# Substitutions in a minibinder against a HicB-like protein

The target is a HicB-like protein from Pasteurellaceae.

Target sequence: MATKQQPNIIYIDHYPAIVSYVPELKMFRGKFLNTTGYCDFIADSVVGLYQEGKISLDEYLADCRENGIVAFEQEKQKTFTLRYDETLSELVTQQAKARGISINHLIIEAIEQHLAQRL

Starting binder sequence: NEEIMYRVREEIARDFKDPEDRQEAYQLAKHAMRKARWNGEPEEELERRLEAIFRILRERARRRARQ

Here is the predicted structure of the unmutated complex.
């Protein structure tokens, strides 16, 4: 009995693309993951997938560059209001400045370090 | 050929409403054109192949719309 096929991922210039089959045309379609616009390609062979994918990727990146578009979606971000007293705020600000990073970056690092210690 | 791709883009916009179907049709046309250039196919043969592809895609889209 056949099991459900796992998604097929290939890498072109280190960018992942998911590959699916188009049965009506007996062809394969690739789509680069996490793009802000369409970056996809079609081929009738494995060699063709890499060729068409490279062409599509290069064109997509060039178009994004020319139009000032960010080519890949940034990680989905959650936002919330963090409230803390003035004394802690001063310390956080000074430490971020001393390290040459944003306050947001410093807080994320602290959270990640805390979670890694508990895992 | 830019003239063929212009007509293809107009046909795609007319015949397909789903953005994913439009993108698929566009990429199929681009692939057919590259293959025709590689193989030295005459323009008439390329146009026949494009018509066959789009006929298949339109039929699939009609079946999906009736579901």
């Amino acid at each position: 009995m056949a099991t459900k096929q796992q998604p097929n991922i290939i890498y072109i210039d280190h960018y992942p693309a998911i590959v699916s089959y188009v049965p009506e045309l007996k062809m394969f379609r690739g789509k680069f993951l996490n793009t802000t616009g369409y970056c996809d390609f079609i081929a009738d062979s494995v060699v063709g997938l890499y060729q068409e994918g490279k062409i599509s990727l290069d064109e997509y990146l060039a178009d994004c560059r020319e139009n000032g578009i960010v080519a890949f979606e940034q990680e989905k971000q959650k936002t919330f209001t963090l409230r803390y007293d003035e004394t802690l705020s001063e310390l956080v600000t000074q430490q971020a400045k001393a390290r040459g990073i944003s306050i947001n970056h410093l807080i994320i690092e602290a959270i990640e370090q805390h979670l890694a210690q508990r895992l | 050929n830019e003239e063929i791709m212009y007509r293809v883009r107009e046909e795609i916009a007319r015949d397909f409403k789903d953005p994913e179907d439009r993108q698929e049709a566009y990429q199929l046309a681009k692939h057919a054109m590259r293959k025709a250039r590689w193989n030295g196919e005459p323009e008439e043969e390329l146009e026949r192949r494009l018509e066959a592809i789009f006929r298949i895609l339109r039929e699939r889209a009609r079946r999906r719309a009736r579901q």

All structures and binding outcomes here are computed predictions, and none has been measured.

## Design 1: Lys35Arg

Lys35, on the binder's second helix, forms a salt bridge with target Asp44. Compared with the parent (the best design so far, here the starting one), where does Lys35Arg belong: stronger binder, weaker binder or no change?

Prediction: Weaker binder. The design has no reliable pose, so its contacts are unknown. Arginine keeps the positive charge, which suggests that side-chain shape also matters here.

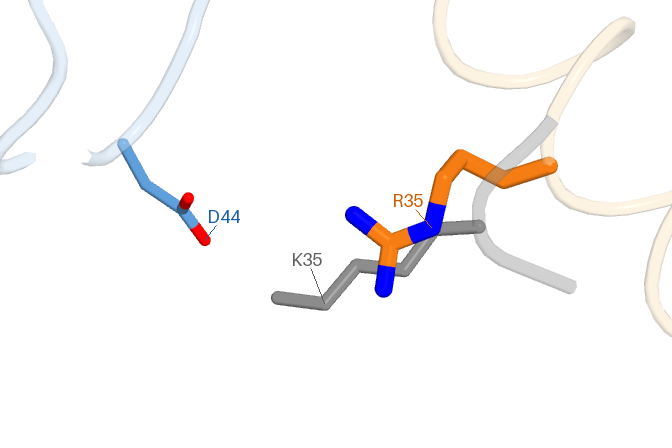
Lys35Arg beside target Asp44, with the old side chain in gray, the new one in orange and the target in blue. Here and below, any dashes link polar atoms that lie close in one sampled model; the text counts only contacts that most of the models share.

## Design 2: Glu24Trp/Leu28Tyr/His31Lys/Arg60Tyr

On binder helix 2, Glu24 grazes target Val22 and Arg29, Leu28 rests on target Leu25 and Ile42, and His31 meets target Met27, Ile42 and Glu52. On helix 3, Arg60 lies against target Glu24 in a salt bridge. True or false: these four substitutions together change binding very little?

Prediction: False; binding deteriorates. No dependable complex emerges. Bulkier rings and a new charge may disturb the packing, but no single substitution can be blamed.

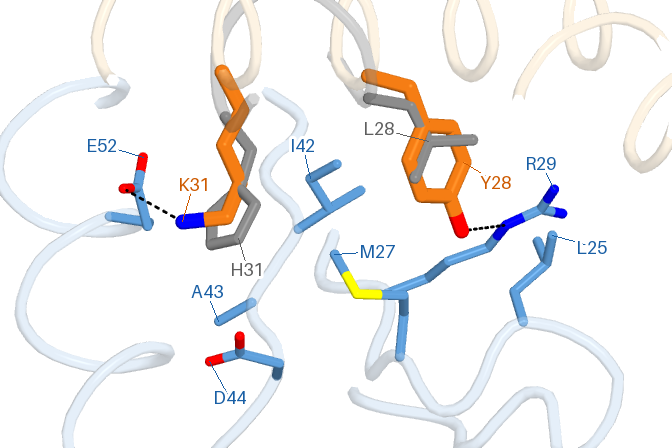
His31Lys and Leu28Tyr among target residues including Leu25, Met27, Ile42 and Glu52.

## Design 3: Pro19Val/Glu24Asp/Leu28Arg/Lys35Tyr

All four positions lie on binder helix 2. Pro19 brushes target Tyr38, Glu24 skims target Val22 and Arg29, Leu28 covers target Leu25 and Ile42, and Lys35 pairs with target Asp44. Does this combination do anything to binding at all?

Prediction: Yes, it weakens it greatly. The binder's placement becomes uncertain. Putting a charge on a hydrophobic patch and removing a salt bridge are both plausible causes, though the design cannot separate them.

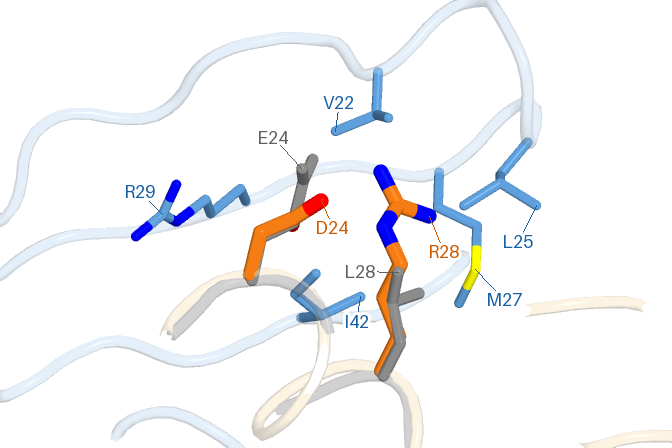
Leu28Arg and Glu24Asp, laid onto the parent's pose, near target Val22, Leu25, Arg29 and Ile42.

## Design 4: Gln27Pro

Gln27, midway along binder helix 2, sits against target Asp40. Is Gln27Pro a stronger binder, a weaker binder or no change?

Prediction: Weaker binder. Its pose is too uncertain to read. Proline lacks the backbone amide hydrogen that a helix relies on, so it probably distorts the binding face.

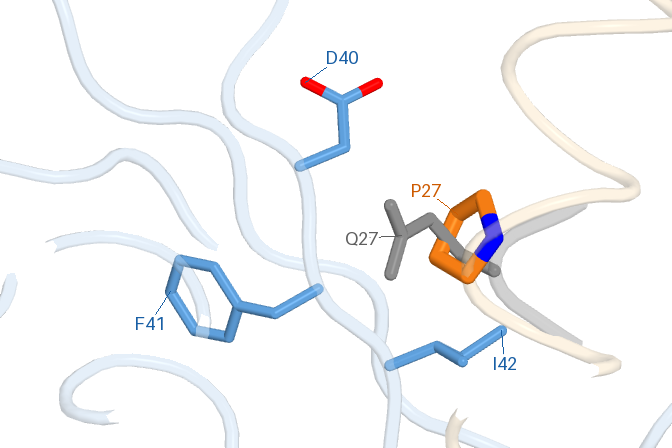
Gln27Pro near target Asp40, Phe41 and Ile42.

## Design 5: Arg34Pro

Further along binder helix 2, Arg34 forms a salt bridge with target Glu52 and leans on target Ile55. True or false: compared with the parent, Arg34Pro changes binding very little?

Prediction: False; binding deteriorates sharply. No trustworthy pose remains. Proline cannot supply arginine's charge or reach, and it may also bend the helix.

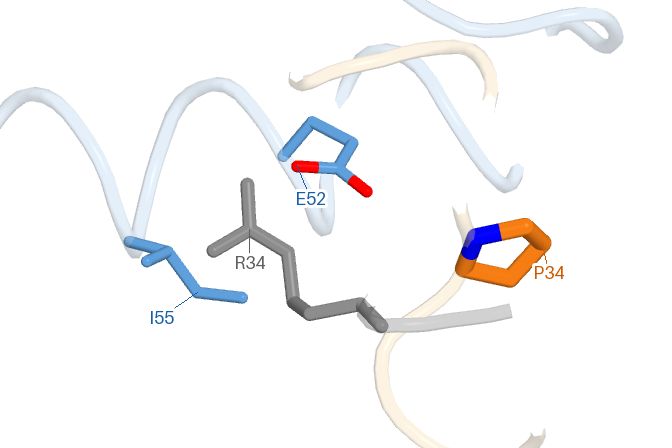
Arg34Pro, laid onto the parent's pose, with target Glu52 and Ile55.

## Design 6: Arg60Trp

Arg60, on binder helix 3, packs against Glu24 in a target loop and pairs with its charge. Does Arg60Trp affect binding at all?

Prediction: Yes, it weakens it greatly. The complex cannot be modelled with confidence. A bulky neutral ring is probably a poor substitute for a flexible cation beside this carboxylate.

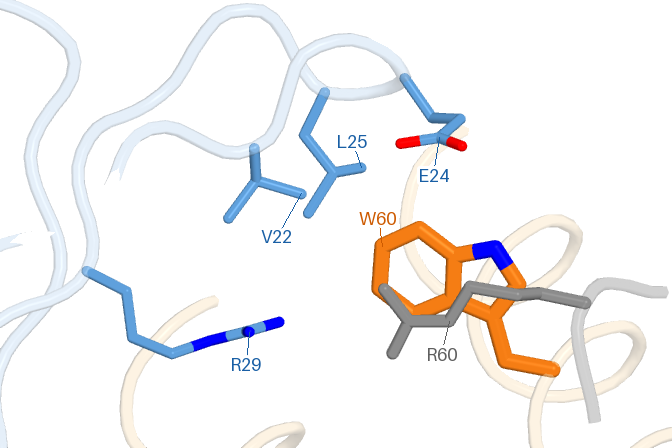
Arg60Trp with target Val22, Glu24, Leu25 and Arg29.

## Design 7: Gln27Asp/Arg34Lys/Ile53Phe/Leu57Lys

Binder Gln27 contacts target Asp40, and binder Arg34 engages target Glu52 and Ile55. On helix 3, Ile53 and Leu57 only just reach target Leu25. Which bin fits these four substitutions: stronger binder, weaker binder or no change?

Prediction: Much weaker binder. There is no reliable pose to inspect. Repulsion between the new Asp27 and target Asp40 is one possibility, but any of the substitutions could contribute.

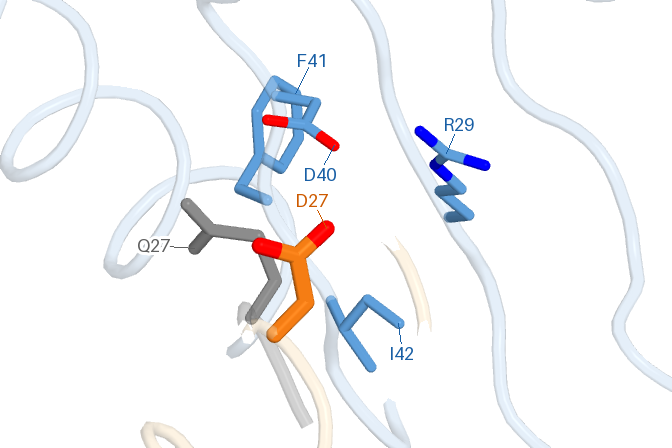
Gln27Asp, laid onto the parent's pose, with target Arg29, Asp40, Phe41 and Ile42.

## Design 8: Glu24Ser

The binder's Glu24 makes only glancing contact with target Val22 and Arg29. True or false: Glu24Ser changes binding very little?

Prediction: False; binding deteriorates sharply. The pose becomes doubtful, and such light contacts do not explain so large a loss. Glutamate may provide a longer-range attraction to target Arg29.

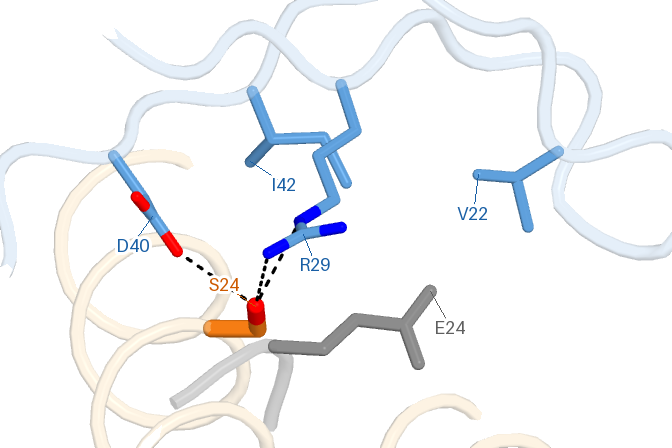
Glu24Ser near target Val22, Arg29, Asp40 and Ile42.

## Design 9: Ile56Thr

Ile56, on binder helix 3, rests against the target loop at Glu24 and Leu25. Does Ile56Thr do anything to binding?

Prediction: Not really, it's about neutral, and the parent stays. Threonine touches the same residues, although binder His31 loses contact with target Met27. Being branched like isoleucine, threonine may preserve enough of the shape.

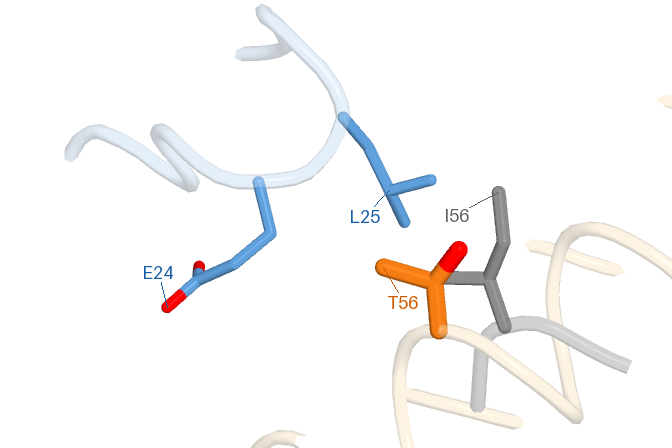
Ile56Thr beside target Glu24 and Leu25.

## Design 10: Glu24Arg

This substitution reverses the charge of binder Glu24, at the fringe of target Val22 and Arg29. Does it give a stronger binder, a weaker binder or no change?

Prediction: Weaker binder. No convincing pose is found. Repulsion from target Arg29 is plausible, though serine's larger loss shows that repulsion cannot be the whole story at this position.

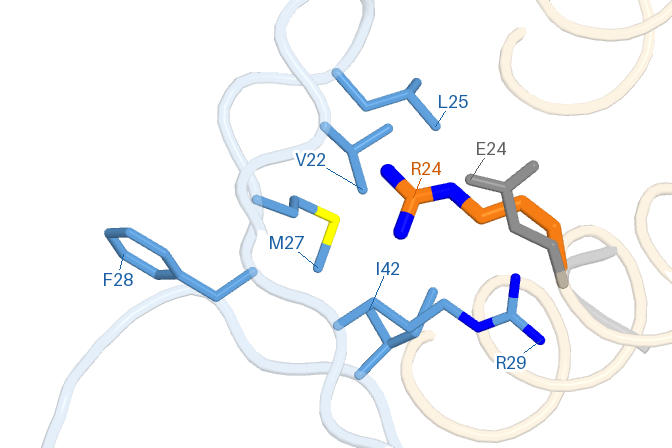
Glu24Arg, laid onto the parent's pose, near target residues including Val22 and Arg29.

## Design 11: His31Phe

His31, on binder helix 2, lies against target Met27, Ile42 and Glu52. True or false: compared with the parent, His31Phe changes binding very little?

Prediction: False; binding improves, and this design becomes the parent. Phenylalanine keeps those contacts and also reaches target Ala43 and Asp44. Its larger, nonpolar ring probably covers this partly hydrophobic surface more fully.

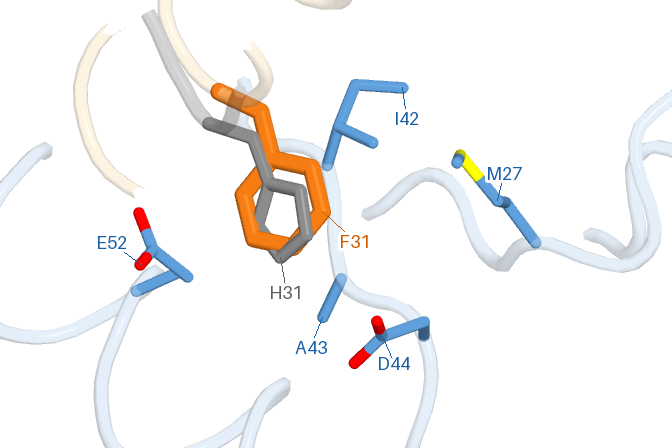
His31Phe with target Met27, Ile42, Ala43, Asp44 and Glu52.

## Design 12: Ile53Asn

In the new parent, Ile53 on binder helix 3 packs against target Leu25. Does Ile53Asn make any difference to binding?

Prediction: Yes, it strengthens it, and the substitution is carried forward. Asn53 still touches target Leu25, so the local contact does not explain the gain. Elsewhere, binder Glu20 gains a backbone hydrogen bond with target Arg29, and binder Gln27 reaches target Phe41 and Ile42. Binder Gln23 and Phe31 lose their packing against target Asp40 and Met27, respectively. A small resettling of helix 2 may be responsible for the improvement.

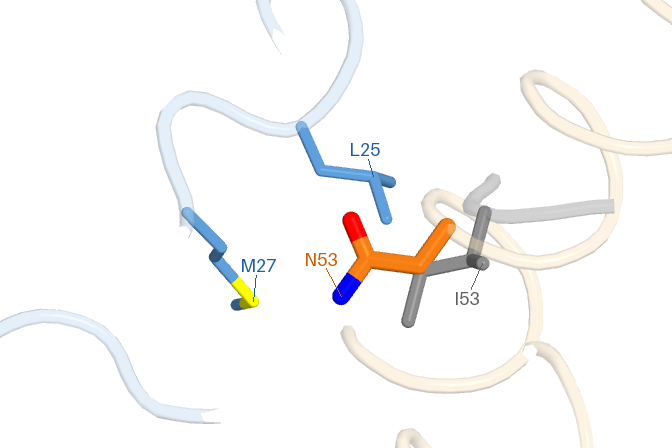
Ile53Asn near target Leu25 and Met27.

## Design 13: Leu57His

One turn along binder helix 3, Leu57 also rests on target Leu25. Where does Leu57His fall: stronger binder, weaker binder or no change?

Prediction: Weaker binder. Histidine makes no lasting target contact, and binder Glu20 loses its backbone hydrogen bond with target Arg29. Binder Gln23 and Phe31 regain their earlier packing, and binder Glu24 forms a salt bridge with target Arg29. These gains apparently fail to offset the lost hydrophobic contact and hydrogen bond.

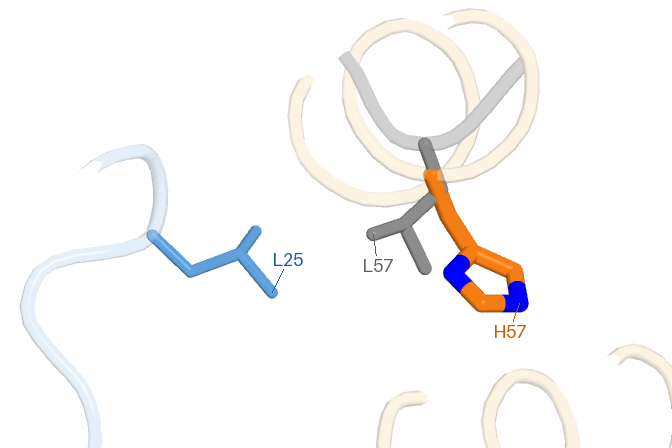
Leu57His beside target Leu25.

## Design 14: Arg34Asn

Binder Arg34 still pairs with target Glu52 and lies along target Ile55. True or false: Arg34Asn changes binding very little?

Prediction: False; binding deteriorates sharply. The binder shifts, and Asn34 instead packs against target Tyr38 and hydrogen-bonds to its backbone. The backbone hydrogen bond between binder Glu20 and target Arg29 disappears. Together with the proline result, this suggests that the long, positive arginine holds the helix in register.

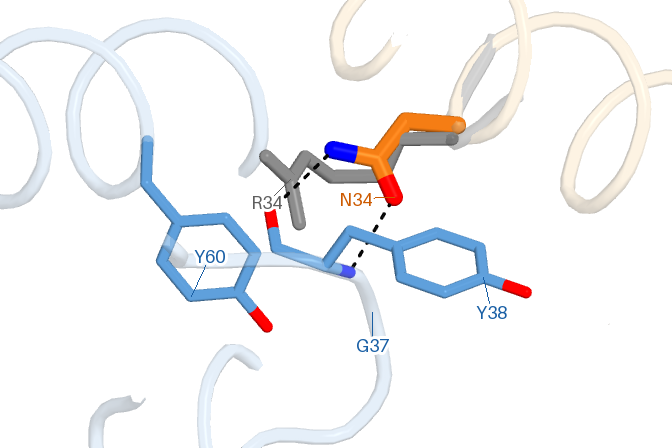
Arg34Asn, with the parent laid onto the new pose, near target Gly37, Tyr38 and Tyr60.

## Design 15: Glu24Asp

Binder Glu24 now packs against target Arg29. Does shortening it to aspartate do anything to binding?

Prediction: Yes, it weakens it. Asp24 keeps the packing and adds a salt bridge with target Arg29. However, binder Glu20 loses its backbone hydrogen bond with target Arg29, its salt bridge with target Lys31 and its packing against target Tyr38. The shorter acid seems to gain its new interaction at its neighbor's expense.

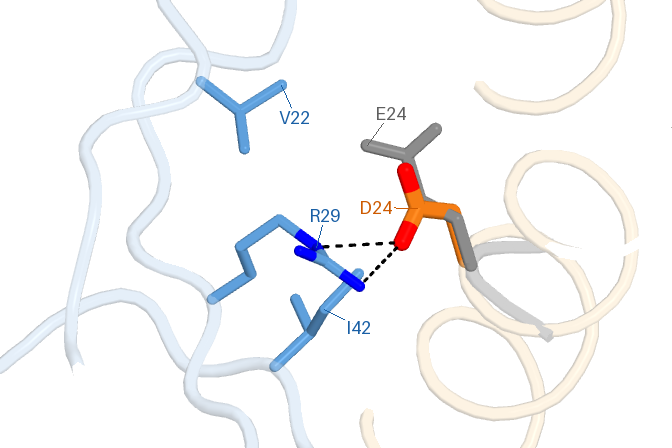
Glu24Asp with target Val22, Arg29 and Ile42.

## Design 16: Tyr6Arg/Glu20Asp/Gln27Thr/Pro42Ser

Binder Tyr6, on helix 1, and Pro42, in a loop, make no persistent target contact. Binder Glu20 forms salt bridges with target Arg29 and Lys31, has a backbone hydrogen bond with Arg29 and touches Tyr38, but sits near the like charge of target Asp40. Binder Gln27 lies across target Asp40, Phe41 and Ile42. Do the four substitutions give a stronger binder, a weaker binder or no change?

Prediction: Stronger binder, and all four are kept. Asp20 retains the salt bridges and no longer crowds target Asp40. It gives up the backbone hydrogen bond with target Arg29 and makes backbone and side-chain hydrogen bonds with target Tyr38. Thr27 keeps glutamine's packing and adds a hydrogen bond to target Asp40, while binder Gln23 and Phe31 again pack against target Asp40 and Met27, respectively. Less repulsion and better hydrogen bonding are likely reasons, but no substitution's share is isolated.

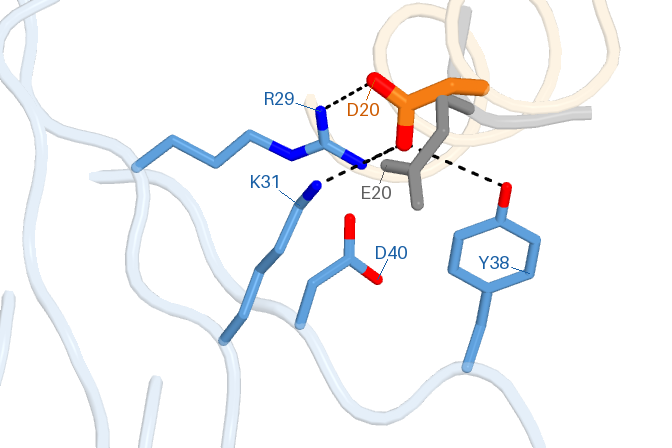
Glu20Asp with target Arg29, Lys31, Tyr38 and Asp40.

## The resulting binder: Tyr6Arg/Glu20Asp/Gln27Thr/His31Phe/Pro42Ser/Ile53Asn

Design 16 is the best overall and is predicted to bind far better than the starting binder.

Final sequence: NEEIMRRVREEIARDFKDPDDRQEAYTLAKFAMRKARWNGESEEELERRLEANFRILRERARRRARQ

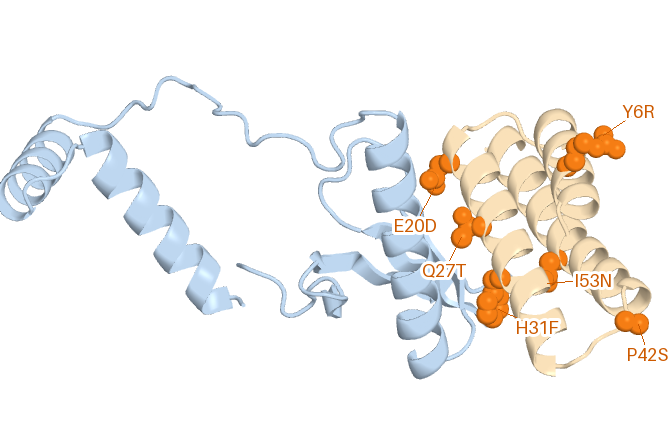
The final complex, with the target in pale blue, the binder in pale orange and side chains that differ from the start as orange spheres.

## What this target wants from a binder

The predictions favor a helix 2 with a hydrophobic center and charged ends. Binder Leu28 and Phe31 cover the patch around target Leu25, Met27 and Ile42. At one end, an acid at binder position 20 meets target Arg29 and Lys31, and position 24 prefers glutamate to serine, arginine or aspartate. Neutral, polar Gln23 and Thr27 suit target Asp40. At the other end, binder Lys30, Arg34 and Lys35 pair with target Glu59, Glu52 and Asp44, respectively.

Helix 3 holds the target loop, with binder Leu57 against target Leu25, and binder Arg60 and Arg63 pairing with target Glu24. Small polar residues can fit here: position 53 favors asparagine over isoleucine, and position 56 tolerates threonine.

The predictions argue against prolines within the binding stretch of helix 2, removing the charge at binder positions 24, 34 or 60, and histidine at 57. Even substitutions that preserve charge deserve caution, since Lys35Arg and Glu24Asp are both predicted to weaken binding.